The target is a GerMN domain-containing protein from Fulvivirga.

Target sequence: MLKYFMLVVMFFGSEWFHPMHVSVCEINFNQKNHSLEFTHHIFIDDWEKSFRQSLKEPFLDITNPGKGRTTDDLLKEYLKDKFKVTINGKEVLPKYLGHEVENDAIFCYLQLDGVNQLESVRVFNSILTEVYDDQVNLVHVERGGDIKSMKFTSDSKLDELKF

Starting minibinder sequence: MRIADIRRRMPDFERRYAAQVLEALRDGSLSPEEREAIRDYLAFEARLYGQARRLKNMSPDAVIKIIIIRILN

Backbone model:
Amino acid sequence: MLKYFMLVVMFFGSEWFHPMHVSVCEINFNQKNHSLEFTHHIFIDDWEKSFRQSLKEPFLDITNPGKGRTTDDLLKEYLKDKFKVTINGKEVLPKYLGHEVENDAIFCYLQLDGVNQLESVRVFNSILTEVYDDQVNLVHVERGGDIKSMKFTSDSKLDELKF
Amino acid sequence: MRIADIRRRMPDFERRYAAQVLEALRDGSLSPEEREAIRDYLAFEARLYGQARRLKNMSPDAVIKIIIIRILN
Repeated sequence: MLKYFMLVVMFFGSEWFHPMHVSVCEINFNQKNHSLEFTHHIFIDDWEKSFRQSLKEPFLDITNPGKGRTTDDLLKEYLKDKFKVTINGKEVLPKYLGHEVENDAIFCYLQLDGVNQLESVRVFNSILTEVYDDQVNLVHVERGGDIKSMKFTSDSKLDELKF
Repeated sequence: MRIADIRRRMPDFERRYAAQVLEALRDGSLSPEEREAIRDYLAFEARLYGQARRLKNMSPDAVIKIIIIRILN
């Protein structure tokens, strides 16, 4: 049993995981704090592919972009454009809190306050679909220990969950 | 609200997701689309943590994920 993970990854690893383009957003309903907490997980290579293309800077380092720009401002504006949410039937703009570099990814943290109940989540997600035809974006919404999932592709950018 | 508070919840999310998927697999209620989304997530997770390290010190959570991968494939 303990060796099955290594065997499965060795059997499927390099072929199965390459060249997969996946991002994940986790949305947690924090009922105690009346908030929704958003965490986007997007790989650094994928961030850089997008910004290098859109800014026409083939060597841009997203962790040190230069020209008086900050990483946070670039990530914040990208997510505002590519990831839109409607909570309980109302369009909202979650507050960008910051980012962290973890492993080969950048995690972006956002928060929406004033959510007393979570009844519905509608998501428009076009993250990285401008650079990868095979992009997959997953959104997982946790409410009261239950996790509901949405999957987005270039052909399917809009979905809604009800609770 | 502090990033540290949000960050503390992430390992618990991964554990709850894996447990929920195992329950759904036992129940037999997963559609082909749901199975594909689960595979996509597990591929993302494997890339996030790199290739599998040697399994000498695998945690119980890692074992659960291997079982899910085996069932789905």

All structures and effects on binding described here are computed, and none has been measured.

The first variant changes the binder's isoleucine 6 to asparagine and phenylalanine 13 to arginine, and predicted binding is greatly reduced. Both sit on helix 1, where Ile6 lies against the target's Glu37 and Tyr109, and Phe13 against its Glu26, His140, Glu142 and Ile147. The variant cannot be placed reliably on the target. Trading hydrophobic side chains for polar ones may be the cause, but either change could be responsible.

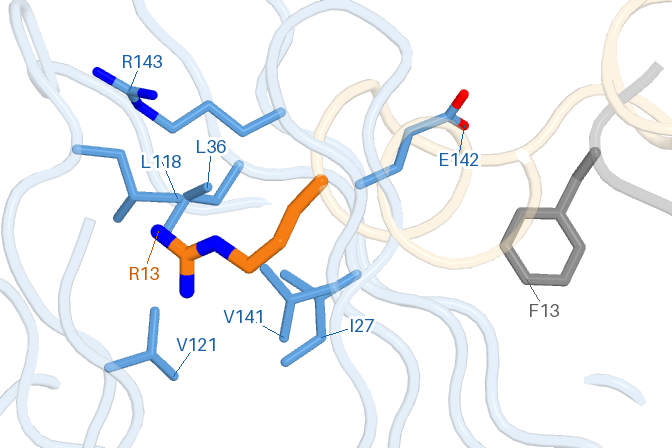
Phenylalanine 13 to arginine, laid onto the earlier pose near the target's Val141, Glu142 and Arg143, with the old side chain gray, the new one orange and target residues blue. The close-ups each come from a single predicted structure, whose polar contacts are dashed; the discussion ignores those that don't recur across predictions.

Variant 2 changes tyrosine 41 to leucine and leucine 55 to lysine. It ranks far worse than the running best, the starting design, and its docking is uncertain. Tyr41 on helix 2 covers the target's Val24, Leu138 and His140, while Leu55 on helix 3 has no lasting contact. Leucine may be too short to replace the ring, although the lysine could also contribute.

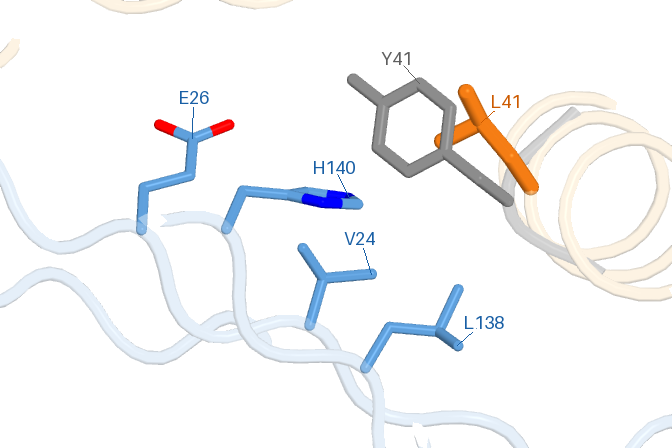
Tyrosine 41 to leucine, with the target's Val24, Glu26, Leu138 and His140.

Changing phenylalanine 13 to leucine and phenylalanine 44 to histidine gives a large predicted loss, with no dependable binding mode. Phe44 on helix 2 rests on the target's Val22, Val24, His41 and Phe43. Histidine is smaller and more polar, plausibly a poor match for this mostly nonpolar patch, but the variant does not separate its effect from that of Leu13.

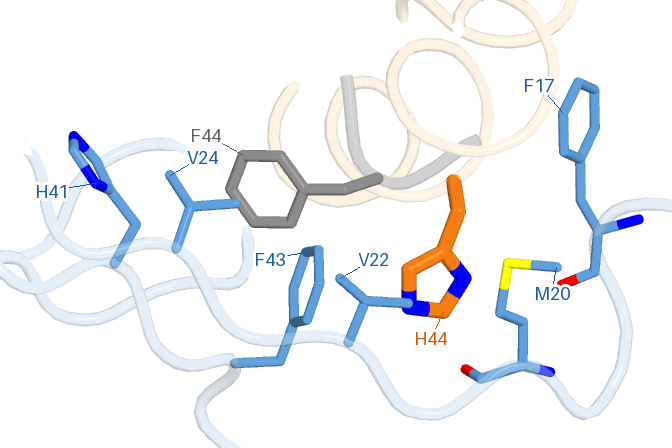
Phenylalanine 44 to histidine, laid onto the earlier pose by the target's Val22, Val24, His41 and Phe43.

Arginine 39 to isoleucine with aspartate 40 to asparagine, both on helix 2, makes a much poorer predicted binder whose position is unresolved. In the running best, Arg39 has no persistent partner, whereas Asp40 touches the target's Val136 and forms a salt bridge with its Lys151. Asparagine keeps the shape but removes the charge, which may account for part of the loss.

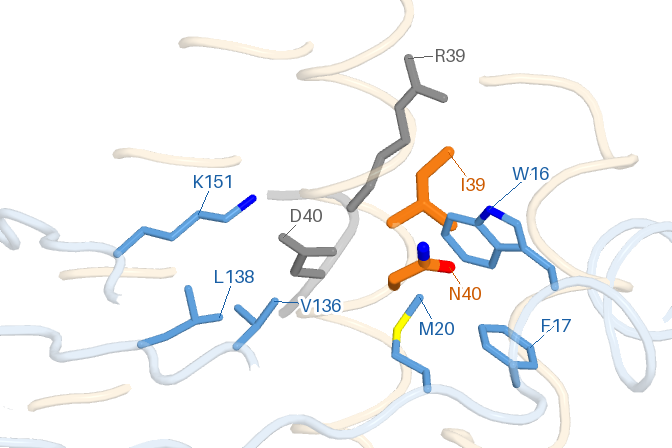
Arginine 39 to isoleucine and aspartate 40 to asparagine, laid onto the earlier pose near the target's Met20, Val136, Leu138 and Lys151.

Variant 5, tyrosine 41 to glutamate and phenylalanine 44 to leucine, is predicted to weaken binding sharply. No convincing complex emerges. The original rings sit a helical turn apart and both cover the target's Val24. Putting a charge in place of one and shrinking the other probably leaves the target's nonpolar strand surface poorly covered.

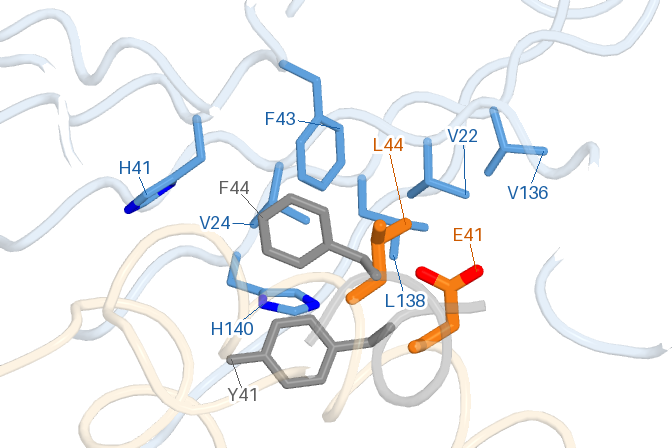
Tyrosine 41 to glutamate and phenylalanine 44 to leucine, laid onto the earlier pose over the target's Val22, Val24, Phe43 and Leu138.

With aspartate 12 to glutamate and leucine 48 to glutamate, the design ranks far worse and has no well-defined placement. Asp12 on helix 1 makes no regular contact, and its change is conservative. Leu48 on helix 2 lies against the target's Phe43 and Phe107, so the likelier cause is the cost of burying a carboxylate against aromatic rings.

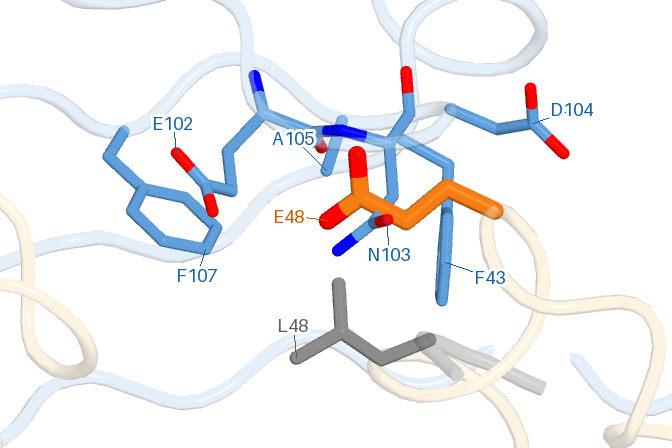
Leucine 48 to glutamate, laid onto the earlier pose beside the target's Phe43, Glu102 and Phe107.

Next come phenylalanine 44 to tryptophan and alanine 46 to leucine, and predicted binding is heavily reduced. Again the docking is unreliable. Ala46 on helix 2 has no stable contact in the running best. Tryptophan is aromatic but may be too bulky for the space beside the target's Val22 and Phe43, though Leu46 cannot be ruled out.

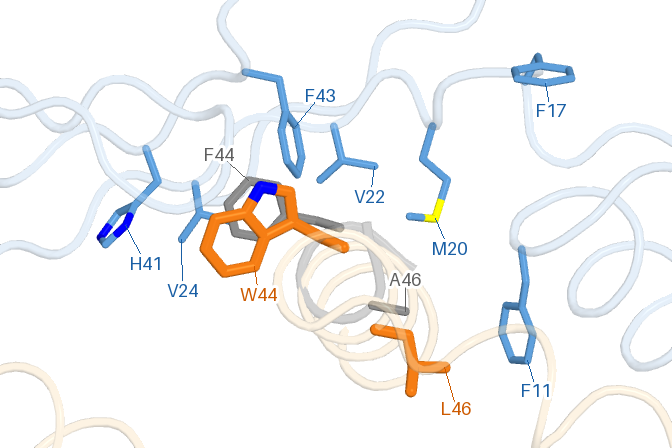
Phenylalanine 44 to tryptophan and alanine 46 to leucine, with the target's Phe17, Val22, Val24 and Phe43.

Variant 8 pairs leucine 48 to glutamate with methionine 58 to lysine, for a large predicted loss and an uncertain complex. The binder's Met58 sits in a loop with no consistent target contact. Glu48 has now accompanied the same outcome with different partners, which supports the inference that the target's Phe43 and Phe107 need a nonpolar neighbour.

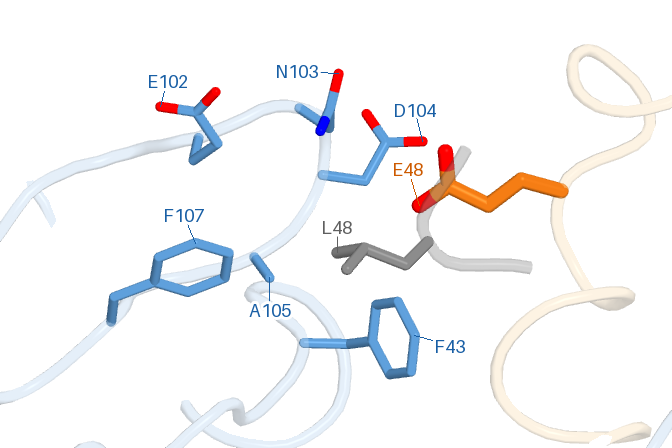
Leucine 48 to glutamate, laid onto the earlier pose near the target's Phe43, Ala105 and Phe107.

Changing arginine 47 to glutamate and leucine 48 to glutamine yields a far poorer predicted binder that cannot be positioned with confidence. Arg47 on helix 2 leans on the target's Phe43, hydrogen-bonds to its Met20 backbone and pairs with its Asp46. Glutamate would turn that attraction into repulsion, and glutamine again makes position 48 polar. Either or both may matter.

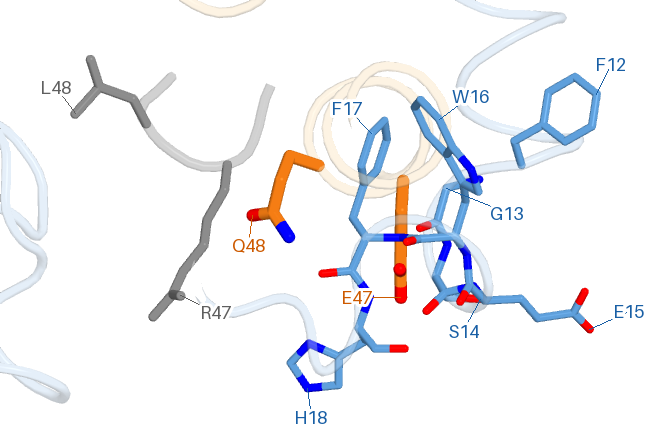
Arginine 47 to glutamate and leucine 48 to glutamine, laid onto the earlier pose, with the target's Phe12 through His18.

Variant 10 changes glutamate 14 to arginine and proline 60 to phenylalanine, and predicted binding is improved. Neither original residue holds a steady contact. Arg14 on helix 1 only grazes the target's Glu26, while Phe60 on helix 4 settles against its Phe12 and Trp16, in a loop near the N-terminus. This aromatic packing is an attractive explanation, but it is not isolated, and the whole binder shifts. Its Arg2, Arg39 and Asp40 gain the target's Gln111, His18 and Leu138 respectively, while its Met10 leaves the target's His41. Both changes are carried forward in the new running best.

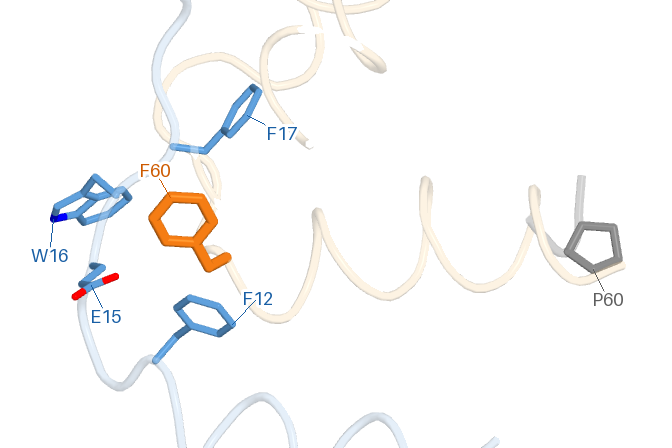
Proline 60 to phenylalanine, with the old binder laid onto the new pose beside the target's Phe12, Glu15, Trp16 and Phe17.

Isoleucine 3 to proline with glutamate 33 to arginine ranks far worse than this running best. Ile3 on helix 1 contacts the target's Leu97, Gly98 and Tyr109, and proline keeps only Tyr109. The binder's nearby Arg2 and Arg7 also lose packing, suggesting a disturbed start to the helix. Arg33 on helix 2 gains a salt bridge to the target's Asp159, but the pair is still a loss.

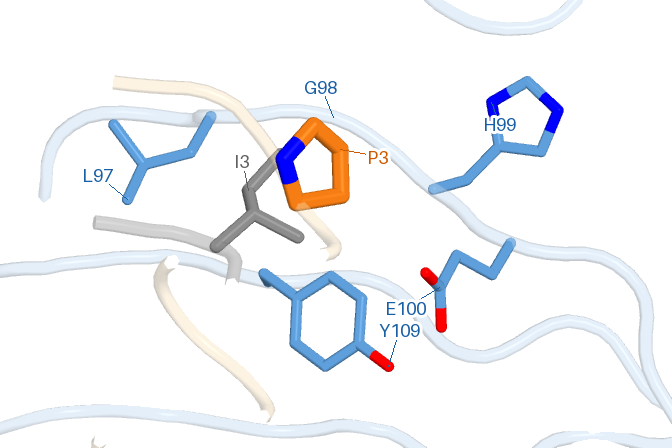
Isoleucine 3 to proline, with the target's Leu97, Gly98 and Tyr109.

Variant 12, arginine 7 to proline and arginine 16 to lysine, is predicted to weaken binding greatly. Lys16 on helix 1 preserves the packing and salt bridge with the target's Glu142. Pro7 gives up both interactions with the target's Glu100, the binder shifts, and its Ile3 and Ile6 leave the target's Leu97 and Glu37. Proline, which lacks the backbone NH a helix needs, is the likelier cause.

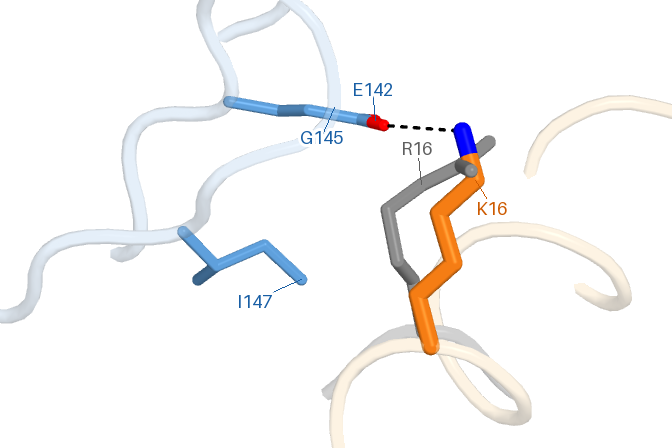
Arginine 16 to lysine, with the target's Glu142, Gly145 and Ile147.

Changing arginine 2 to glutamate and leucine 48 to proline brings a large predicted loss and no trustworthy placement. Arg2 on helix 1 touches the target's Gln111, and the change reverses its charge. Pro48 probably both distorts helix 2 and uncovers the target's Phe43 and Phe107, though the effects of the two changes cannot be separated.

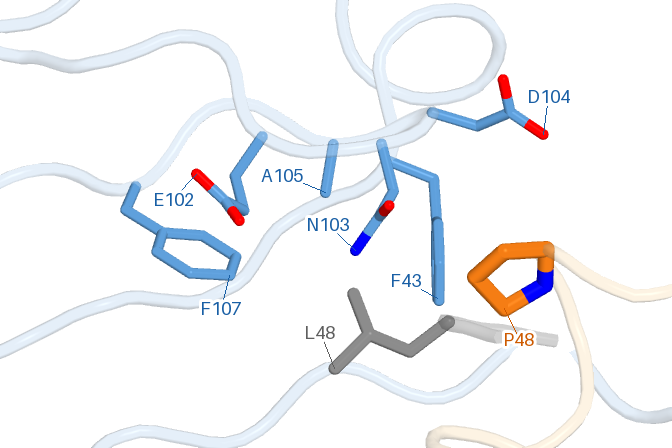
Leucine 48 to proline, laid onto the earlier pose near the target's Phe43, Asn103 and Phe107.

With aspartate 40 to serine and aspartate 61 to tryptophan, predicted binding is reduced. Asp40 in the running best touches the target's Met20, Val136 and Leu138 and pairs with its Lys151. The shorter, neutral serine only brushes that surface and loses the salt bridge. On helix 4, Asp61 contacts the target's Val8 and Val9, whereas tryptophan finds no lasting partner. Both losses may contribute.

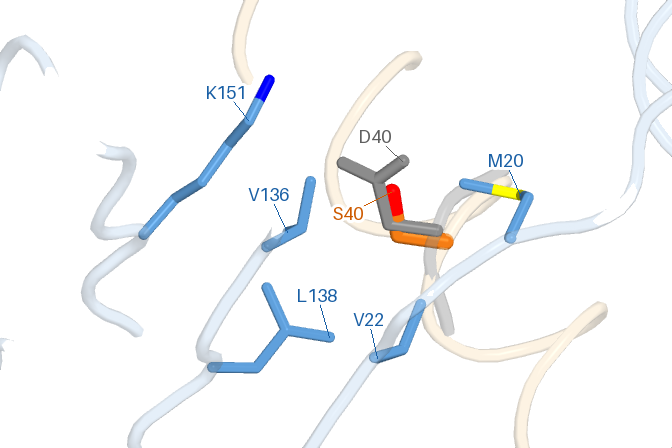
Aspartate 40 to serine, with the target's Met20, Val136, Leu138 and Lys151.

Variant 15 changes phenylalanine 13 to alanine and leucine 25 to isoleucine, and predicted binding is essentially unchanged. Ala13 retains only faint contact with the target's Glu142 and Ile147. At position 25, also on helix 1, contact moves from the target's Phe11 and Phe12 to its Val8. Despite its broad contacts, the Phe13 ring seems dispensable here, unless Ile25 compensates. Neither change is kept.

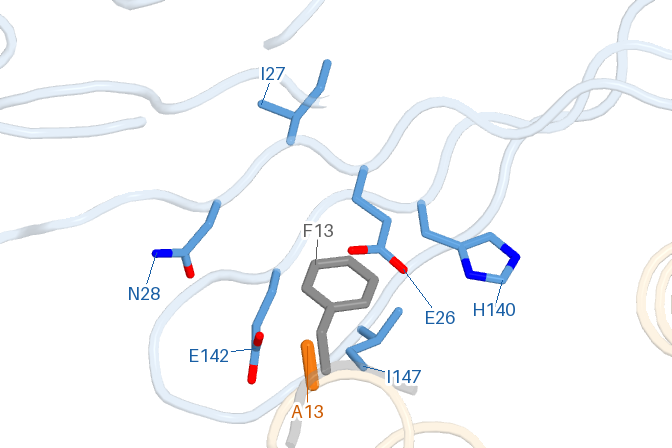
Phenylalanine 13 to alanine, with the target's Glu26, Asn28, His140, Glu142 and Ile147.

Leucine 55 to valine with isoleucine 69 to alanine ranks about the same as the running best, which stays in place. Val55 picks up the target's Phe17, while Ala69 on helix 4 gives up the contact with its Met1. The effects may cancel, or both may be small.

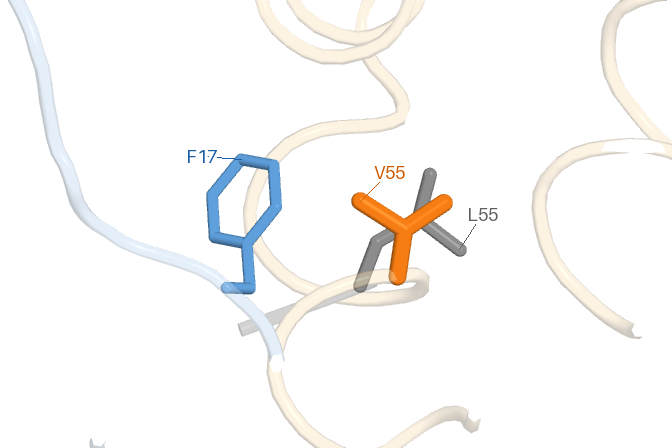
Leucine 55 to valine, with the target's Phe17.

Variant 17 combines phenylalanine 13 to leucine and arginine 16 to lysine, and is a better predicted binder. Leu13 touches less of the target than the ring does, keeping Asn28 and Glu142. Lys16 retains its salt bridge to the target's Glu142, and adds packing on Ile147 and a hydrogen bond to the Gly145 backbone. Elsewhere, the binder's Gln20 and Ile38 gain the target's Asp146 and Phe12, and its Arg39 trades the target's His18 for a salt bridge with Glu15. The smaller side chains may let helix 1 seat better, but the credit belongs to the pair, and both enter the running best. Each also appears in an earlier large loss, which casts further suspicion on their partners there, His44 and Pro7.

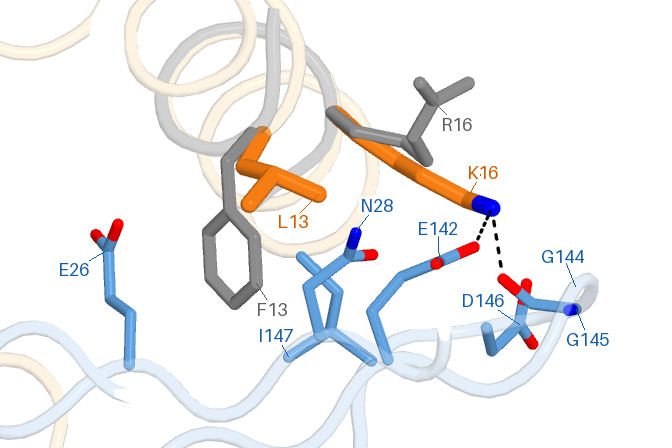
Phenylalanine 13 to leucine and arginine 16 to lysine, with the target's Asn28, Glu142, Gly145 and Ile147.

Arginine 35 to asparagine and alanine 43 to valine, both on helix 2, give a large predicted loss. Arg35 hydrogen-bonds to the target's Phe11 backbone and lies against its Phe12, whereas the shorter asparagine just skims its Met10. Position 43 switches from the target's Phe17 to Met20. The binder's Leu22 and Ile38 also lose the target's Tyr4 and Phe12, suggesting a looser hold on the N-terminal segment.

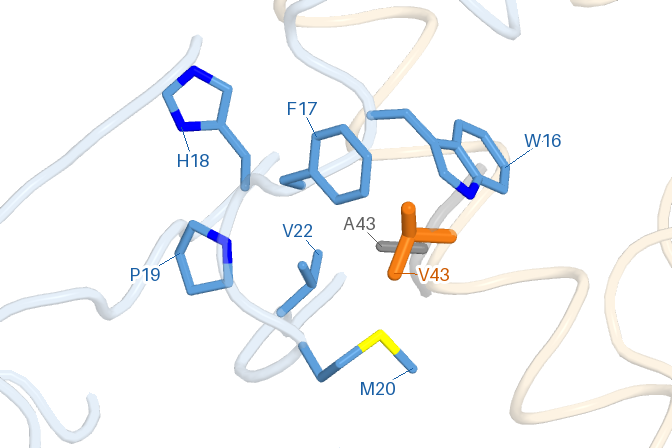
Alanine 43 to valine, with the target's Trp16, Phe17 and Met20.

Variant 19 changes isoleucine 6 to methionine and leucine 48 to valine, and ranks far worse. Met6 keeps the target's Glu37 and Tyr109 and adds its Phe38. Val48 still reaches the target's Phe43 but loses its Asn103 and Phe107, and the binder's Arg39 loses its salt bridge. Valine is hydrophobic but probably too short, although an effect of Met6 cannot be excluded.

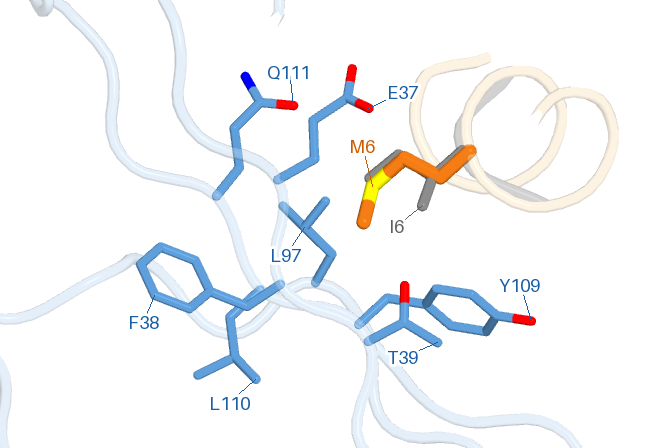
Isoleucine 6 to methionine, with the target's Glu37, Phe38 and Tyr109.

The best design overall is variant 17, which carries glutamate 14 to arginine, proline 60 to phenylalanine, phenylalanine 13 to leucine and arginine 16 to lysine. It ranks far better than the starting design, and its interface is predicted with confidence.

Final sequence: MRIADIRRRMPDLRRKYAAQVLEALRDGSLSPEEREAIRDYLAFEARLYGQARRLKNMSFDAVIKIIIIRILN

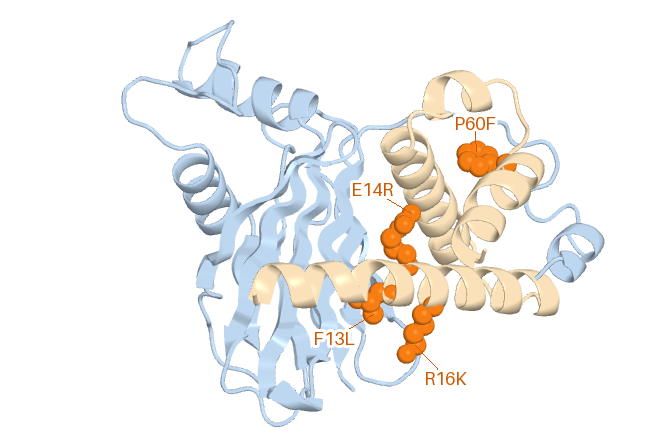
The whole final complex, with the target pale blue, the binder pale orange and the side chains that differ from the start as orange spheres.

Allowing that every change is tested in a pair, the predictions favor a hydrophobic core on binder helix 2. Tyr41 and Phe44 cover the target's strands around Val24, and Leu48 reaches its Phe43 and Phe107. Both size and chemistry appear to matter, since every variant altering these positions ranks far worse. Around this core, the predictions favor an acid at binder position 40 for the target's Lys151 and an arginine at 47 for its Asp46.

On helix 1, they favor isoleucines at 3 and 6 against the target's Tyr109, arginine at 7 for its Glu100, and leucine at 13 together with lysine at 16 by its Glu142. They also favor holding the target's aromatic N-terminal loop, with the binder's Phe60 against it and Arg35 and Asp61 bonding to its backbone. The changes to avoid, by these predictions, are prolines in the contacting helices, polar or differently sized side chains in the core, and the removal of charges that have a partner on the target.